# Mutating a Minibinder Against a Cupin Type-2 Domain-Containing Protein

The target is a cupin type-2 domain-containing protein from Flavobacteriales.

Target sequence: MIKSMISICTALLLSVTIQAQEYFNLNVLKNAAPDHNVNVHSLCSDSYESSYIIWVQDSVKPHYHAEHTELVYVLEGKGRFFIGDTSYLIKPGDYLRIPQGKIHSFKNNTENEVKVISIQTPEFKGKDRIWVEKQE

Starting binder, the first parent: QKLESVELDGKTFYYDIKDGANFVVKQILKYVYGIDFDQDFVMSLIMDFFVNPNTDENPEKFKEDLKELYKKIKTKKFKKSVKRYLKNKKKQQ

Backbone model:
């Protein structure tokens, strides 16, 4: 009797902890690392896409994605976003599509952090971010 | 499997240059802090510290990146920020 009840409770706890979450209120998510220039928080991921909240205090240096399109939507803050030879002053509500292979960067010249949702397609496994090296 | 290595304060860390930075950075963090950090923290650190995951092209630059990262994560300022991060993450659960 007691062992059966313990097994049932254990299974219920494990079931809750592995279920995917399909709903997020992005406005209430807070930066756990405001002392760091960049903080990434995973939302969800499967073979078709990976979604993140990213907070930026100062900058993101030039890089590209060899095998991904990145979609960026600005939730909070302002700054200058560079894509190829063009730049944009971004603000909340702005949407950016960064094609595969396109060099991009960001600078925050304000006292307030920038908060964005970043969606990589297809699945982002943490490796497809190629920094543009300075050659001397 | 082709392994490279970096020595930090007499400890050697091995990694496959084709797998990128995540594995070895997580090992270095565990050595310094005794904690298995989540992938979000590791990814944030790689992004913020400009660690190049494409190590085939310049393996010596990657080792320099790891040495630079090691110095930065050992500072009192960074250790303080890790405590704050862990406290904040617990509150969000």
């Amino acid at each position: 009797m007691i062992k059966s009840m313990i097994s049932i409770c254990t299974a219920l706890l494990l079931s809750v902890t592995i279920q995917a979450q399909e709903y997020f209120n992005l406005n209430v998510l807070k930066n756990a690392a405001p002392d760091h220039n960049v903080n990434v928080h995973s939302l969800c991921s499967d073979s078709y896409e990976s979604s993140y909240i990213i907070w930026v205090q100062d900058s993101v240096k030039p890089h590209y994605h060899a095998e991904h399109t990145e979609l960026v939507y600005v939730l909070e803050g302002k700054g200058r976003f560079f894509i190829g030879d063009t730049s944009y002053l971004i603000k909340p509500g702005d949407y950016l599509r960064i094609p595969q292979g396109k060099i991009h960067s960001f600078k925050n010249n304000t006292e307030n952090e920038v908060k964005v949702i970043s969606i990589q397609t297809p699945e982002f496994k943490g490796k497809d971010r190629i920094w543009v090296e300075k050659q001397e | 499997q082709k392994l490279e290595s970096v020595e930090l304060d007499g400890k050697t860390f091995y990694y496959d240059i084709k797998d990128g930075a995540n594995f070895v950075v997580k090992q270095i963090l565990k050595y310094v802090y005794g904690i298995d950090f989540d992938q979000d923290f590791v990814m944030s650190l790689i992004m913020d510290f400009f660690v190049n995951p494409n190590t085939d092209e310049n393996p010596e630059k990657f080792k320099e990146d790891l040495k630079e990262l090691y110095k930065k994560i050992k500072t009192k300022k960074f250790k303080k920020s890790v405590k704050r991060y862990l406290k904040n993450k617990k509150k969000q659960q």

Structures and binding outcomes here are all computed, judged by a prediction model's score and never measured in a lab.

## D48N+F50H+N52D

Problem: In the parent, Asp48 on helix 2 hydrogen-bonds to the target's Asn37 and sits against Asn37 and Val38. In the loop that follows, Phe50 covers the target's Lys61 and Trp131, and Asn52 also rests on Trp131. What happens when all three change?

Solution: The triple mutant is inferior by the score, so the parent stays. Asn48 now hydrogen-bonds to the backbone of Val38, and His50 keeps both of its neighbors, but Asp52 only grazes Arg129 and Trp131. Binder residues Phe41, Phe78 and Ser81 all lose their packing on the target's His36. That loss may explain the result, though the step can't say which mutation causes it.

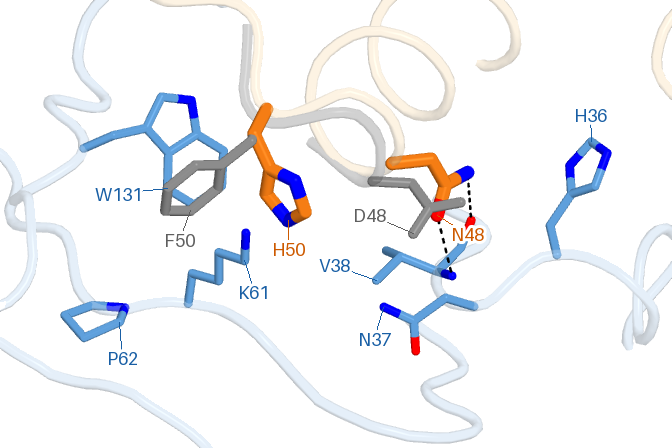
D48N and F50H, with the old side chains in gray, the new ones in orange, and the target's His36, Asn37, Val38, Lys61, Pro62 and Trp131 in blue. Here and below, any dashes link polar atoms that lie close in one sampled model; the discussion ignores those that don't recur across predictions.

## P53Q+S81Y+K89L

Problem: Pro53, in a loop, lightly touches the target's Arg129 and Trp131. On helix 4, Ser81 packs against His36 and hydrogen-bonds to it, while Lys89 lies on Ala32 and hydrogen-bonds to His41. Can these positions take Gln, Tyr and Leu?

Solution: This combination is predicted to impair binding severely, and it is dropped. Gln53 actually gains hydrogen bonds, to Arg129 and to the backbone of Gly126. Tyr81 and Leu89 keep some packing but lose their hydrogen bonds, and Phe41 and Phe78 come away from His36. New polar contacts at 53 probably don't repay those losses.

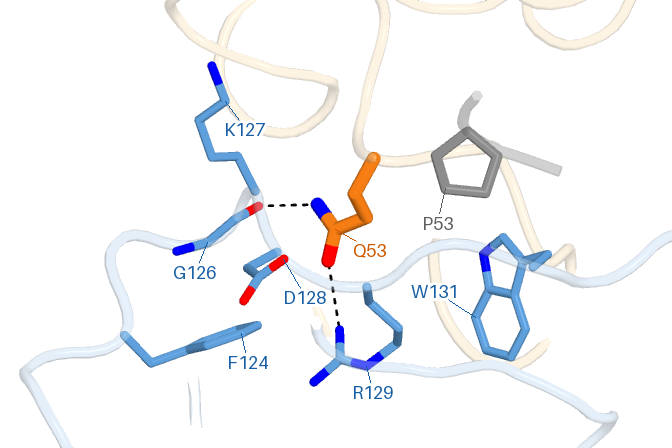
P53Q beside the target's Phe124, Gly126, Lys127, Asp128, Arg129 and Trp131.

## D19Q+F78Y+N88W

Problem: Asp19, in a loop, just reaches the target's Lys127. Phe78 on helix 4 packs on His36. Further along that helix, Asn88 rests on Ala32 and hydrogen-bonds to its backbone. What do Gln, Tyr and Trp do instead?

Solution: By the score, the mutant is far inferior, and the parent is unchanged. Gln19 and Tyr78 keep roughly the old contacts. Trp88 still covers Ala32 but without the hydrogen bond, and nearby Lys89 and Gln92 lose their holds on Ala32 and the Lys30 backbone. Trp's bulk is a likely cause, though the three changes came together.

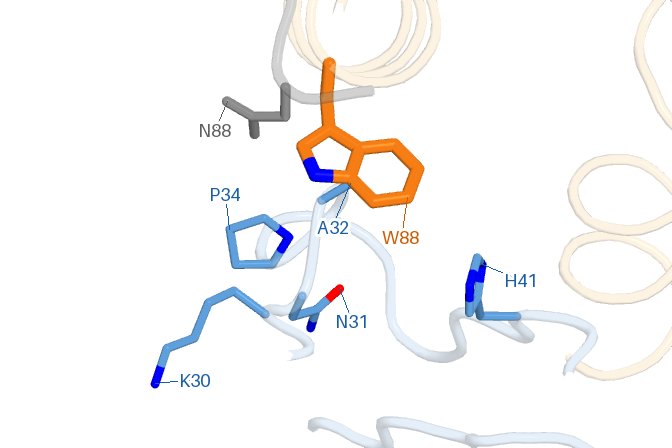
N88W beside the target's Lys30, Asn31, Ala32, Pro34 and His41.

## K18R+N22D+R84Q

Problem: Lys18, in a loop, and Asn22, on helix 1, make only slight contact with the target, at Lys127 and at Lys125 and Gly126 respectively. Arg84 on helix 4 forms a salt bridge with the target's Asp35. How does the binder fare with all three replaced?

Solution: Binding is predicted to be much impaired, and none of the three is kept. Arg18 and Asp22 make no lasting contact, and Gln84 merely brushes Ala32. Gln is neutral, so it can't replace the salt bridge to Asp35, which is probably part of the cost.

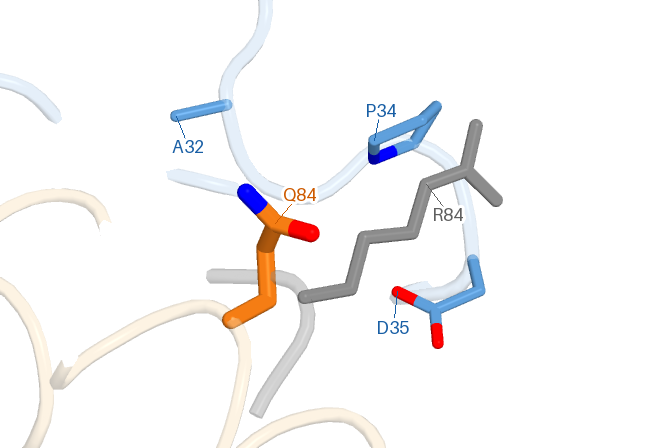
R84Q beside the target's Ala32, Pro34 and Asp35.

## D19E+M47I

Problem: Asp19 sits at the edge, near the target's Lys127. Met47 on helix 2 is more buried, against Val38, Val60, Arg129 and Trp131. Do a longer acid and a branched side chain suit these places?

Solution: The pair is far inferior by the score, so the parent carries on. Glu19 does form a salt bridge with Lys127, but Ile47 keeps only Val38 and Arg129, and Tyr85 loses Ala32 and Ala33. Ile is shorter than Met, and its reduced reach may cost more than the salt bridge returns.

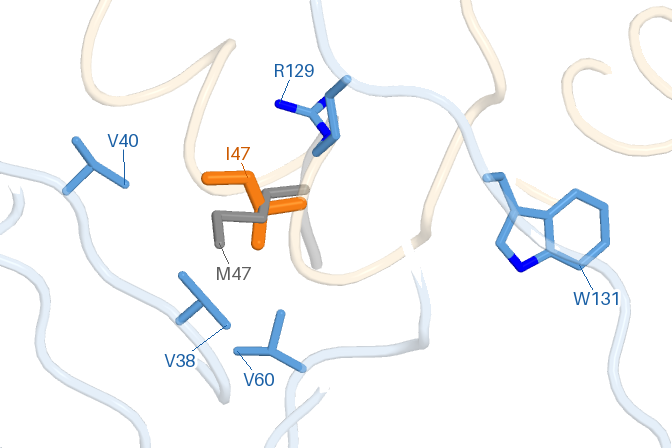
M47I beside the target's Val38, Val40, Val60, Arg129 and Trp131.

## G20R+M43D

Problem: Gly20 is in a loop with no lasting target contact. Met43 on helix 2 packs on the target's Tyr52. What follows from placing a positive charge at 20 and a negative one at 43?

Solution: The double mutant is predicted to impair binding, and it is set aside. Arg20 still finds no partner. Asp43 leaves Tyr52 and barely meets Gly126, and Ser81 loses its packing on His36. A small charged side chain is likely a poor substitute for Met against an aromatic ring.

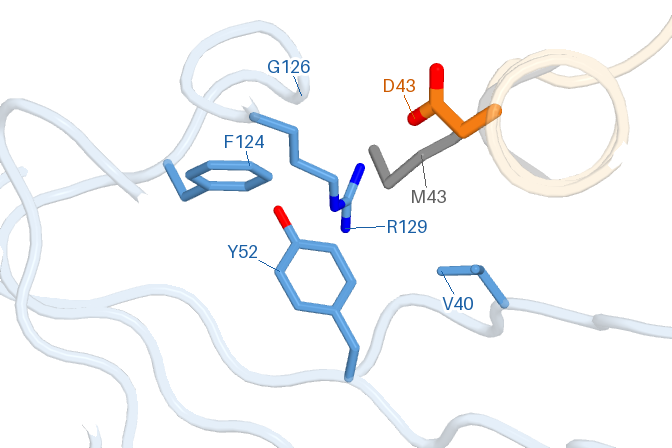
M43D beside the target's Val40, Tyr52, Phe124, Gly126 and Arg129.

## K18R+F78D

Problem: Lys18 lightly touches the target's Lys127, and Phe78 packs on His36. Would Arg and Asp serve better?

Solution: No: the mutant is far inferior by the score, and the parent remains. Arg18 and Asp78 both end up without steady contact. Ser81 gains a hydrogen bond to Asp35 but no longer packs on His36. Asp lacks the nonpolar surface that Phe offers His36, a plausible source of the drop.

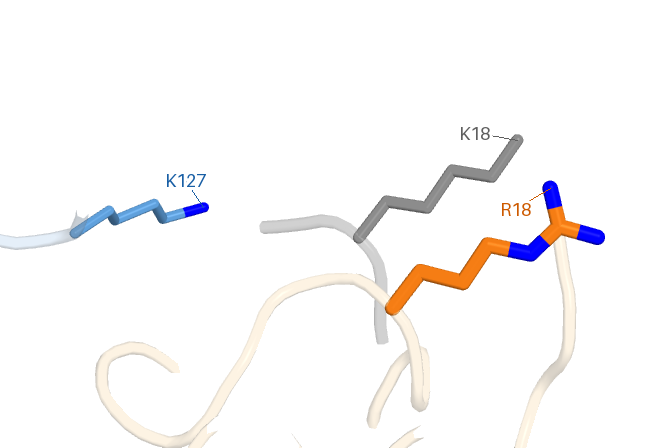
K18R beside the target's Lys127.

## D19E+F41M+D48L

Problem: Asp19 grazes Lys127. On helix 2, Phe41 packs on His36, and Asp48 hydrogen-bonds to Asn37 while resting on Asn37 and Val38. Can this helix face be made more aliphatic?

Solution: Binding is predicted to suffer greatly, so these mutations go no further. Glu19 and Met41 hold their old contacts. Leu48 sits on His36 and Asn37 but leaves Val38, and its side chain can't hydrogen-bond. That lost polar link is a reasonable suspect, not a proven one.

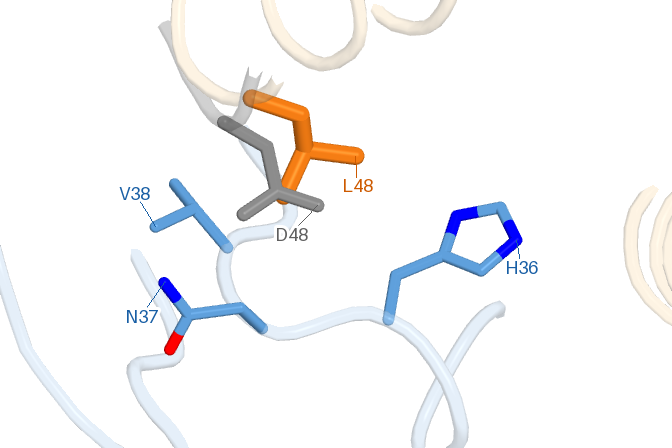
D48L beside the target's His36, Asn37 and Val38.

## D40P+R84A

Problem: Asp40 on helix 2 packs on the target strand at Val40, His41 and Ser42, and hydrogen-bonds to both the side chain and the backbone of Ser42. Arg84 pairs with Asp35. What if both polar side chains are removed?

Solution: The mutant is far inferior by the score, and the parent stands. The model finds no dependable placement for it, so no new contacts can be read. Neither Pro nor Ala has a side chain able to replace the lost hydrogen bonds or salt bridge, which probably matters here.

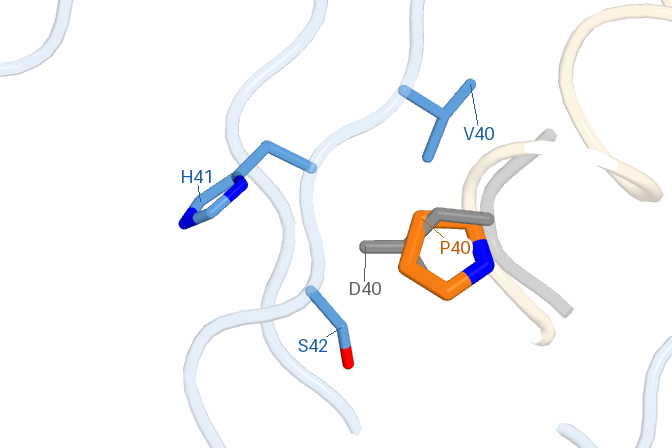
D40P beside the target's Val40, His41 and Ser42.

## D19Y+F41Q+N52G

Problem: Asp19 touches Lys127 lightly, Phe41 packs on His36, and Asn52 rests on Trp131. How does the interface respond to Tyr, Gln and Gly?

Solution: A large loss of binding is predicted, and the parent is retained. The binder shifts on the target. Tyr19 grazes Lys125, Gln41 makes no steady contact and Gly52 hardly meets Trp131. Phe78 and Ser81 lose His36, and Arg84 loses its salt bridge. Polar Gln is likely a weak stand-in for Phe at His36, but the shift blurs any single cause.

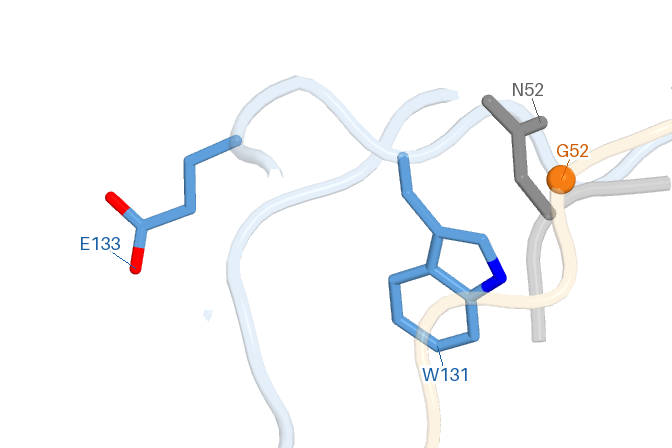
N52G beside the target's Trp131 and Glu133.

## P53K+S81G+Y85L

Problem: Pro53 brushes Arg129 and Trp131, Ser81 packs on and hydrogen-bonds to His36, and Tyr85 on helix 4 covers Ala32 and Ala33. What remains after changing all three?

Solution: By the score this is far inferior, and nothing is carried over. The predicted placement is too uncertain to read contacts from. Gly has no side chain to offer His36, and Leu is smaller than Tyr, so lost contact on helix 4 is a fair guess.

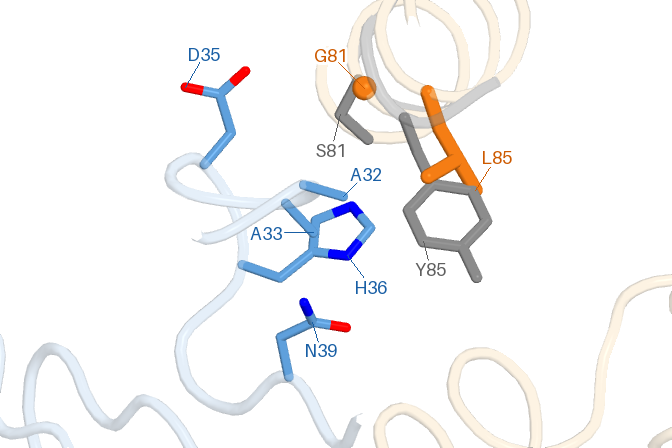
Y85L and S81G, laid onto the earlier design's pose, beside the target's Ala32, Ala33, Asp35, His36 and Asn39.

## F50L+V51I+K71E

Problem: Phe50 packs on Lys61 and Trp131, and its loop neighbor Val51 barely reaches Trp131. Lys71 on helix 3 has no steady target contact. Does this set alter binding?

Solution: It is predicted to improve binding, and all three mutations enter the new parent. Leu50 covers the same two target residues, Ile51 still grazes Trp131, and Glu71 stays clear of the target. The contacts don't explain the gain, and credit can't be divided among the three.

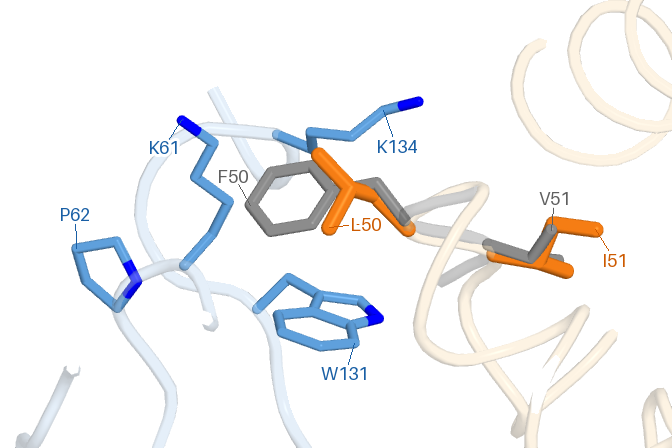
F50L and V51I beside the target's Lys61, Pro62, Trp131 and Lys134.

## I46N+M47Q+F78L

Problem: In the new parent, Ile46 on helix 2 skims Trp131, Met47 packs on Val38, Arg129 and Trp131, and Phe78 packs on His36. Can Asn, Gln and Leu take over?

Solution: The result is inferior by the score, so the parent holds. The binder shifts, Gln47 keeps Val38 and Trp131 but not Arg129, and Leu78 loses touch with the target. Asp48 also gives up Asn37. Leu is smaller than Phe and has no ring, which may be why His36 is lost.

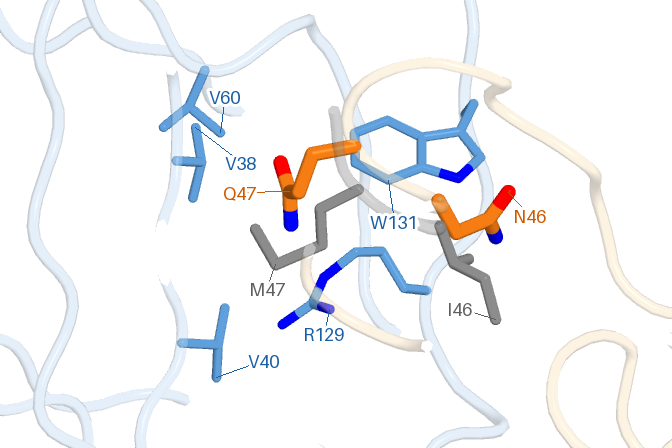
M47Q and I46N beside the target's Val38, Val40, Val60, Arg129 and Trp131.

## M47F+E57M+F78M

Problem: Met47 packs on Val38, Arg129 and Trp131, and Phe78 on His36. Glu57, in a loop, has no steady contact. What if 47 becomes aromatic while 57 and 78 become Met?

Solution: Binding is predicted to be badly impaired, and the parent is kept. Phe47 reaches more of the target, adding Val40 and Val60. Yet Met78 makes no steady contact, Phe41 leaves His36 and Asp48 leaves Asn37. The bulkier Phe47 may disturb its neighbors; more contact at one position is clearly not enough.

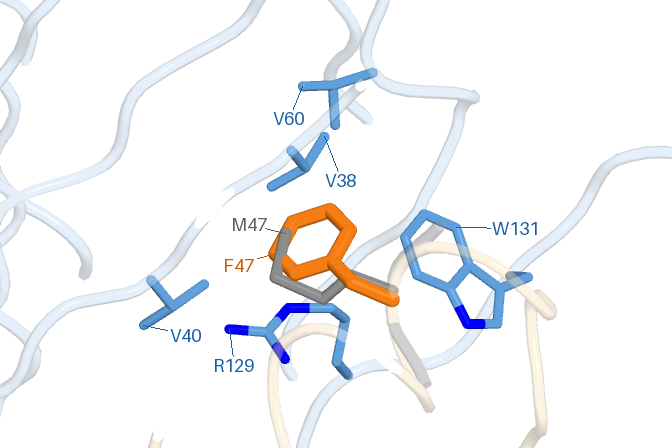
M47F beside the target's Val38, Val40, Val60, Arg129 and Trp131.

## S44Y+I51V

Problem: Ser44 on helix 2 hydrogen-bonds to the backbone of the target's Val40, and Ile51 lightly touches Trp131. Is there room for Tyr at 44, with Val restored at 51?

Solution: The double mutant is far inferior by the score and is not adopted. Tyr44 packs on His36 instead of bonding to Val40, while Phe78 and Ser81 lose His36 and Leu50 loses Trp131. Tyr is much larger than Ser and probably crowds the site.

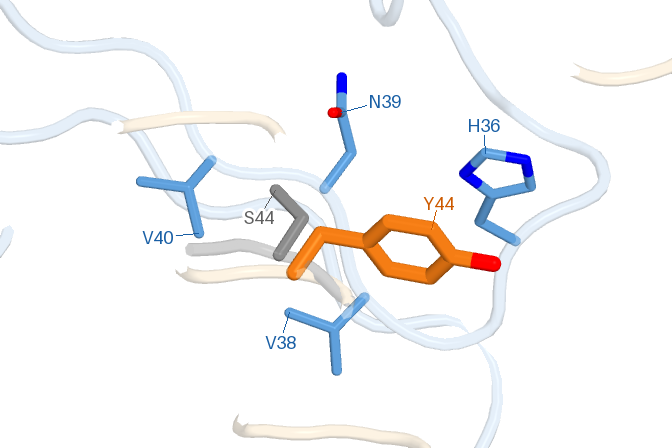
S44Y beside the target's His36, Val38, Asn39 and Val40.

## D48N+N52D

Problem: Asp48 hydrogen-bonds to Asn37 and packs on it, and Asn52 grazes Trp131. What do these two mutations do together, now that Leu is at 50?

Solution: They are predicted to improve binding, and both join the parent. Asn48 hydrogen-bonds to the backbone of Val38 and packs there, Asp52 still grazes Trp131, and Asn54 gains contact with Lys127. The same pair appeared earlier in a losing set with His50, so the surroundings, perhaps residue 50, seem to matter.

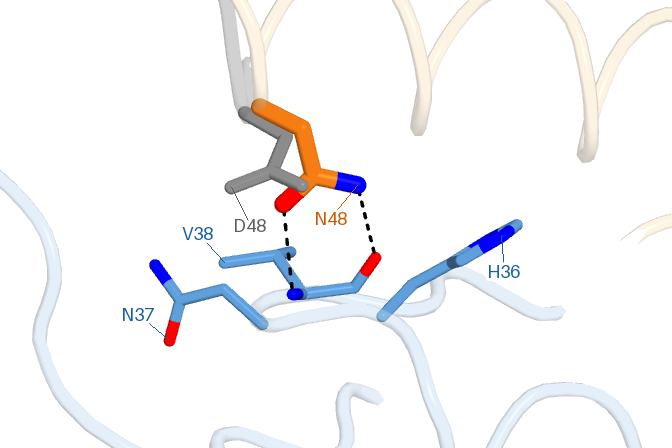
D48N beside the target's His36, Asn37 and Val38.

## M47Q+F78D+K89E

Problem: Met47 packs on Val38 and Arg129, Phe78 on His36, and Lys89 on Ala32. Can three more polar or acidic side chains hold these places?

Solution: The mutant is far inferior by the score, and the parent survives. No reliable placement emerges, so its contacts can't be described. Losing nonpolar surface at 47 and 78 is the likeliest problem, though the step doesn't separate the three.

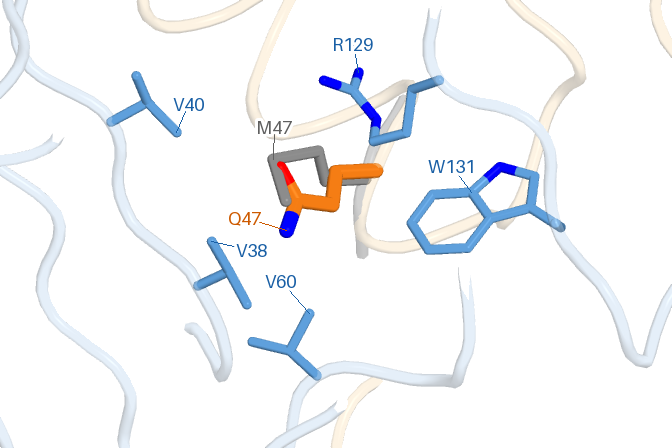
M47Q beside the target's Val38, Val40, Val60, Arg129 and Trp131.

## The Best Design

The overall best is the parent carrying F50L+V51I+K71E and D48N+N52D, predicted to be far superior to the starting binder.

Final sequence: QKLESVELDGKTFYYDIKDGANFVVKQILKYVYGIDFDQDFVMSLIMNFLIDPNTDENPEKFKEDLKELYEKIKTKKFKKSVKRYLKNKKKQQ

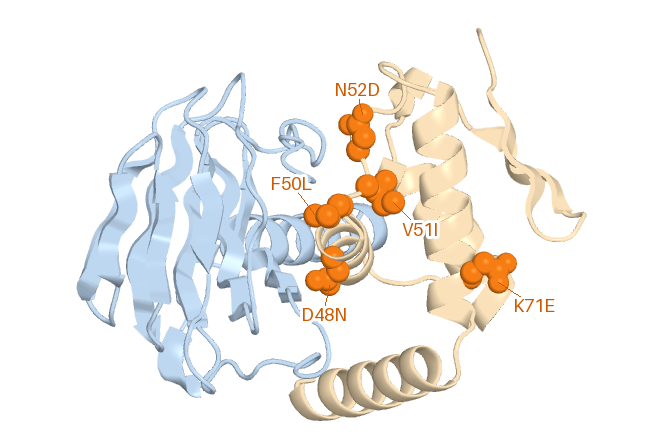
The whole final complex, with the target in pale blue, the binder in pale orange, and the side chains that differ from the start as orange spheres.

## What This Target Wants from a Binder

The predictions favor two helices working together. On helix 2, Asp40 and Ser44 offer small polar side chains to the strand at Ser42 and Val40. Phe41 and Met43 give nonpolar cover to His36 and Tyr52, and Met47 does the same around Val38 and Arg129. At 47, Ile, Gln and Phe all appear only in losing sets, so flexible Met is the safest choice. Asn48 suits the Val38 backbone in the best design, while Leu at 48 falls in a losing set.

On helix 4, the predictions favor Phe78 and Ser81 at His36, Arg84 facing Asp35, and Tyr85, Asn88 and Lys89 around Ala32. At 78, Asp, Leu and Met all lose His36; Tyr keeps it, but in a losing set.

In the loop, Leu50 against Lys61 and Trp131 belongs to the better background, whereas His50 does not.

Best avoided, on this evidence, are acids at 43 or 78, proline at 40, bulky aromatics at 44 or 88, and neutral replacements for Arg84. Nearly all these mutations were tried in groups, so each lesson is a lead, not a proof. New contacts at the edge, such as those of Gln53 or Glu19, did not rescue designs that lost contacts elsewhere.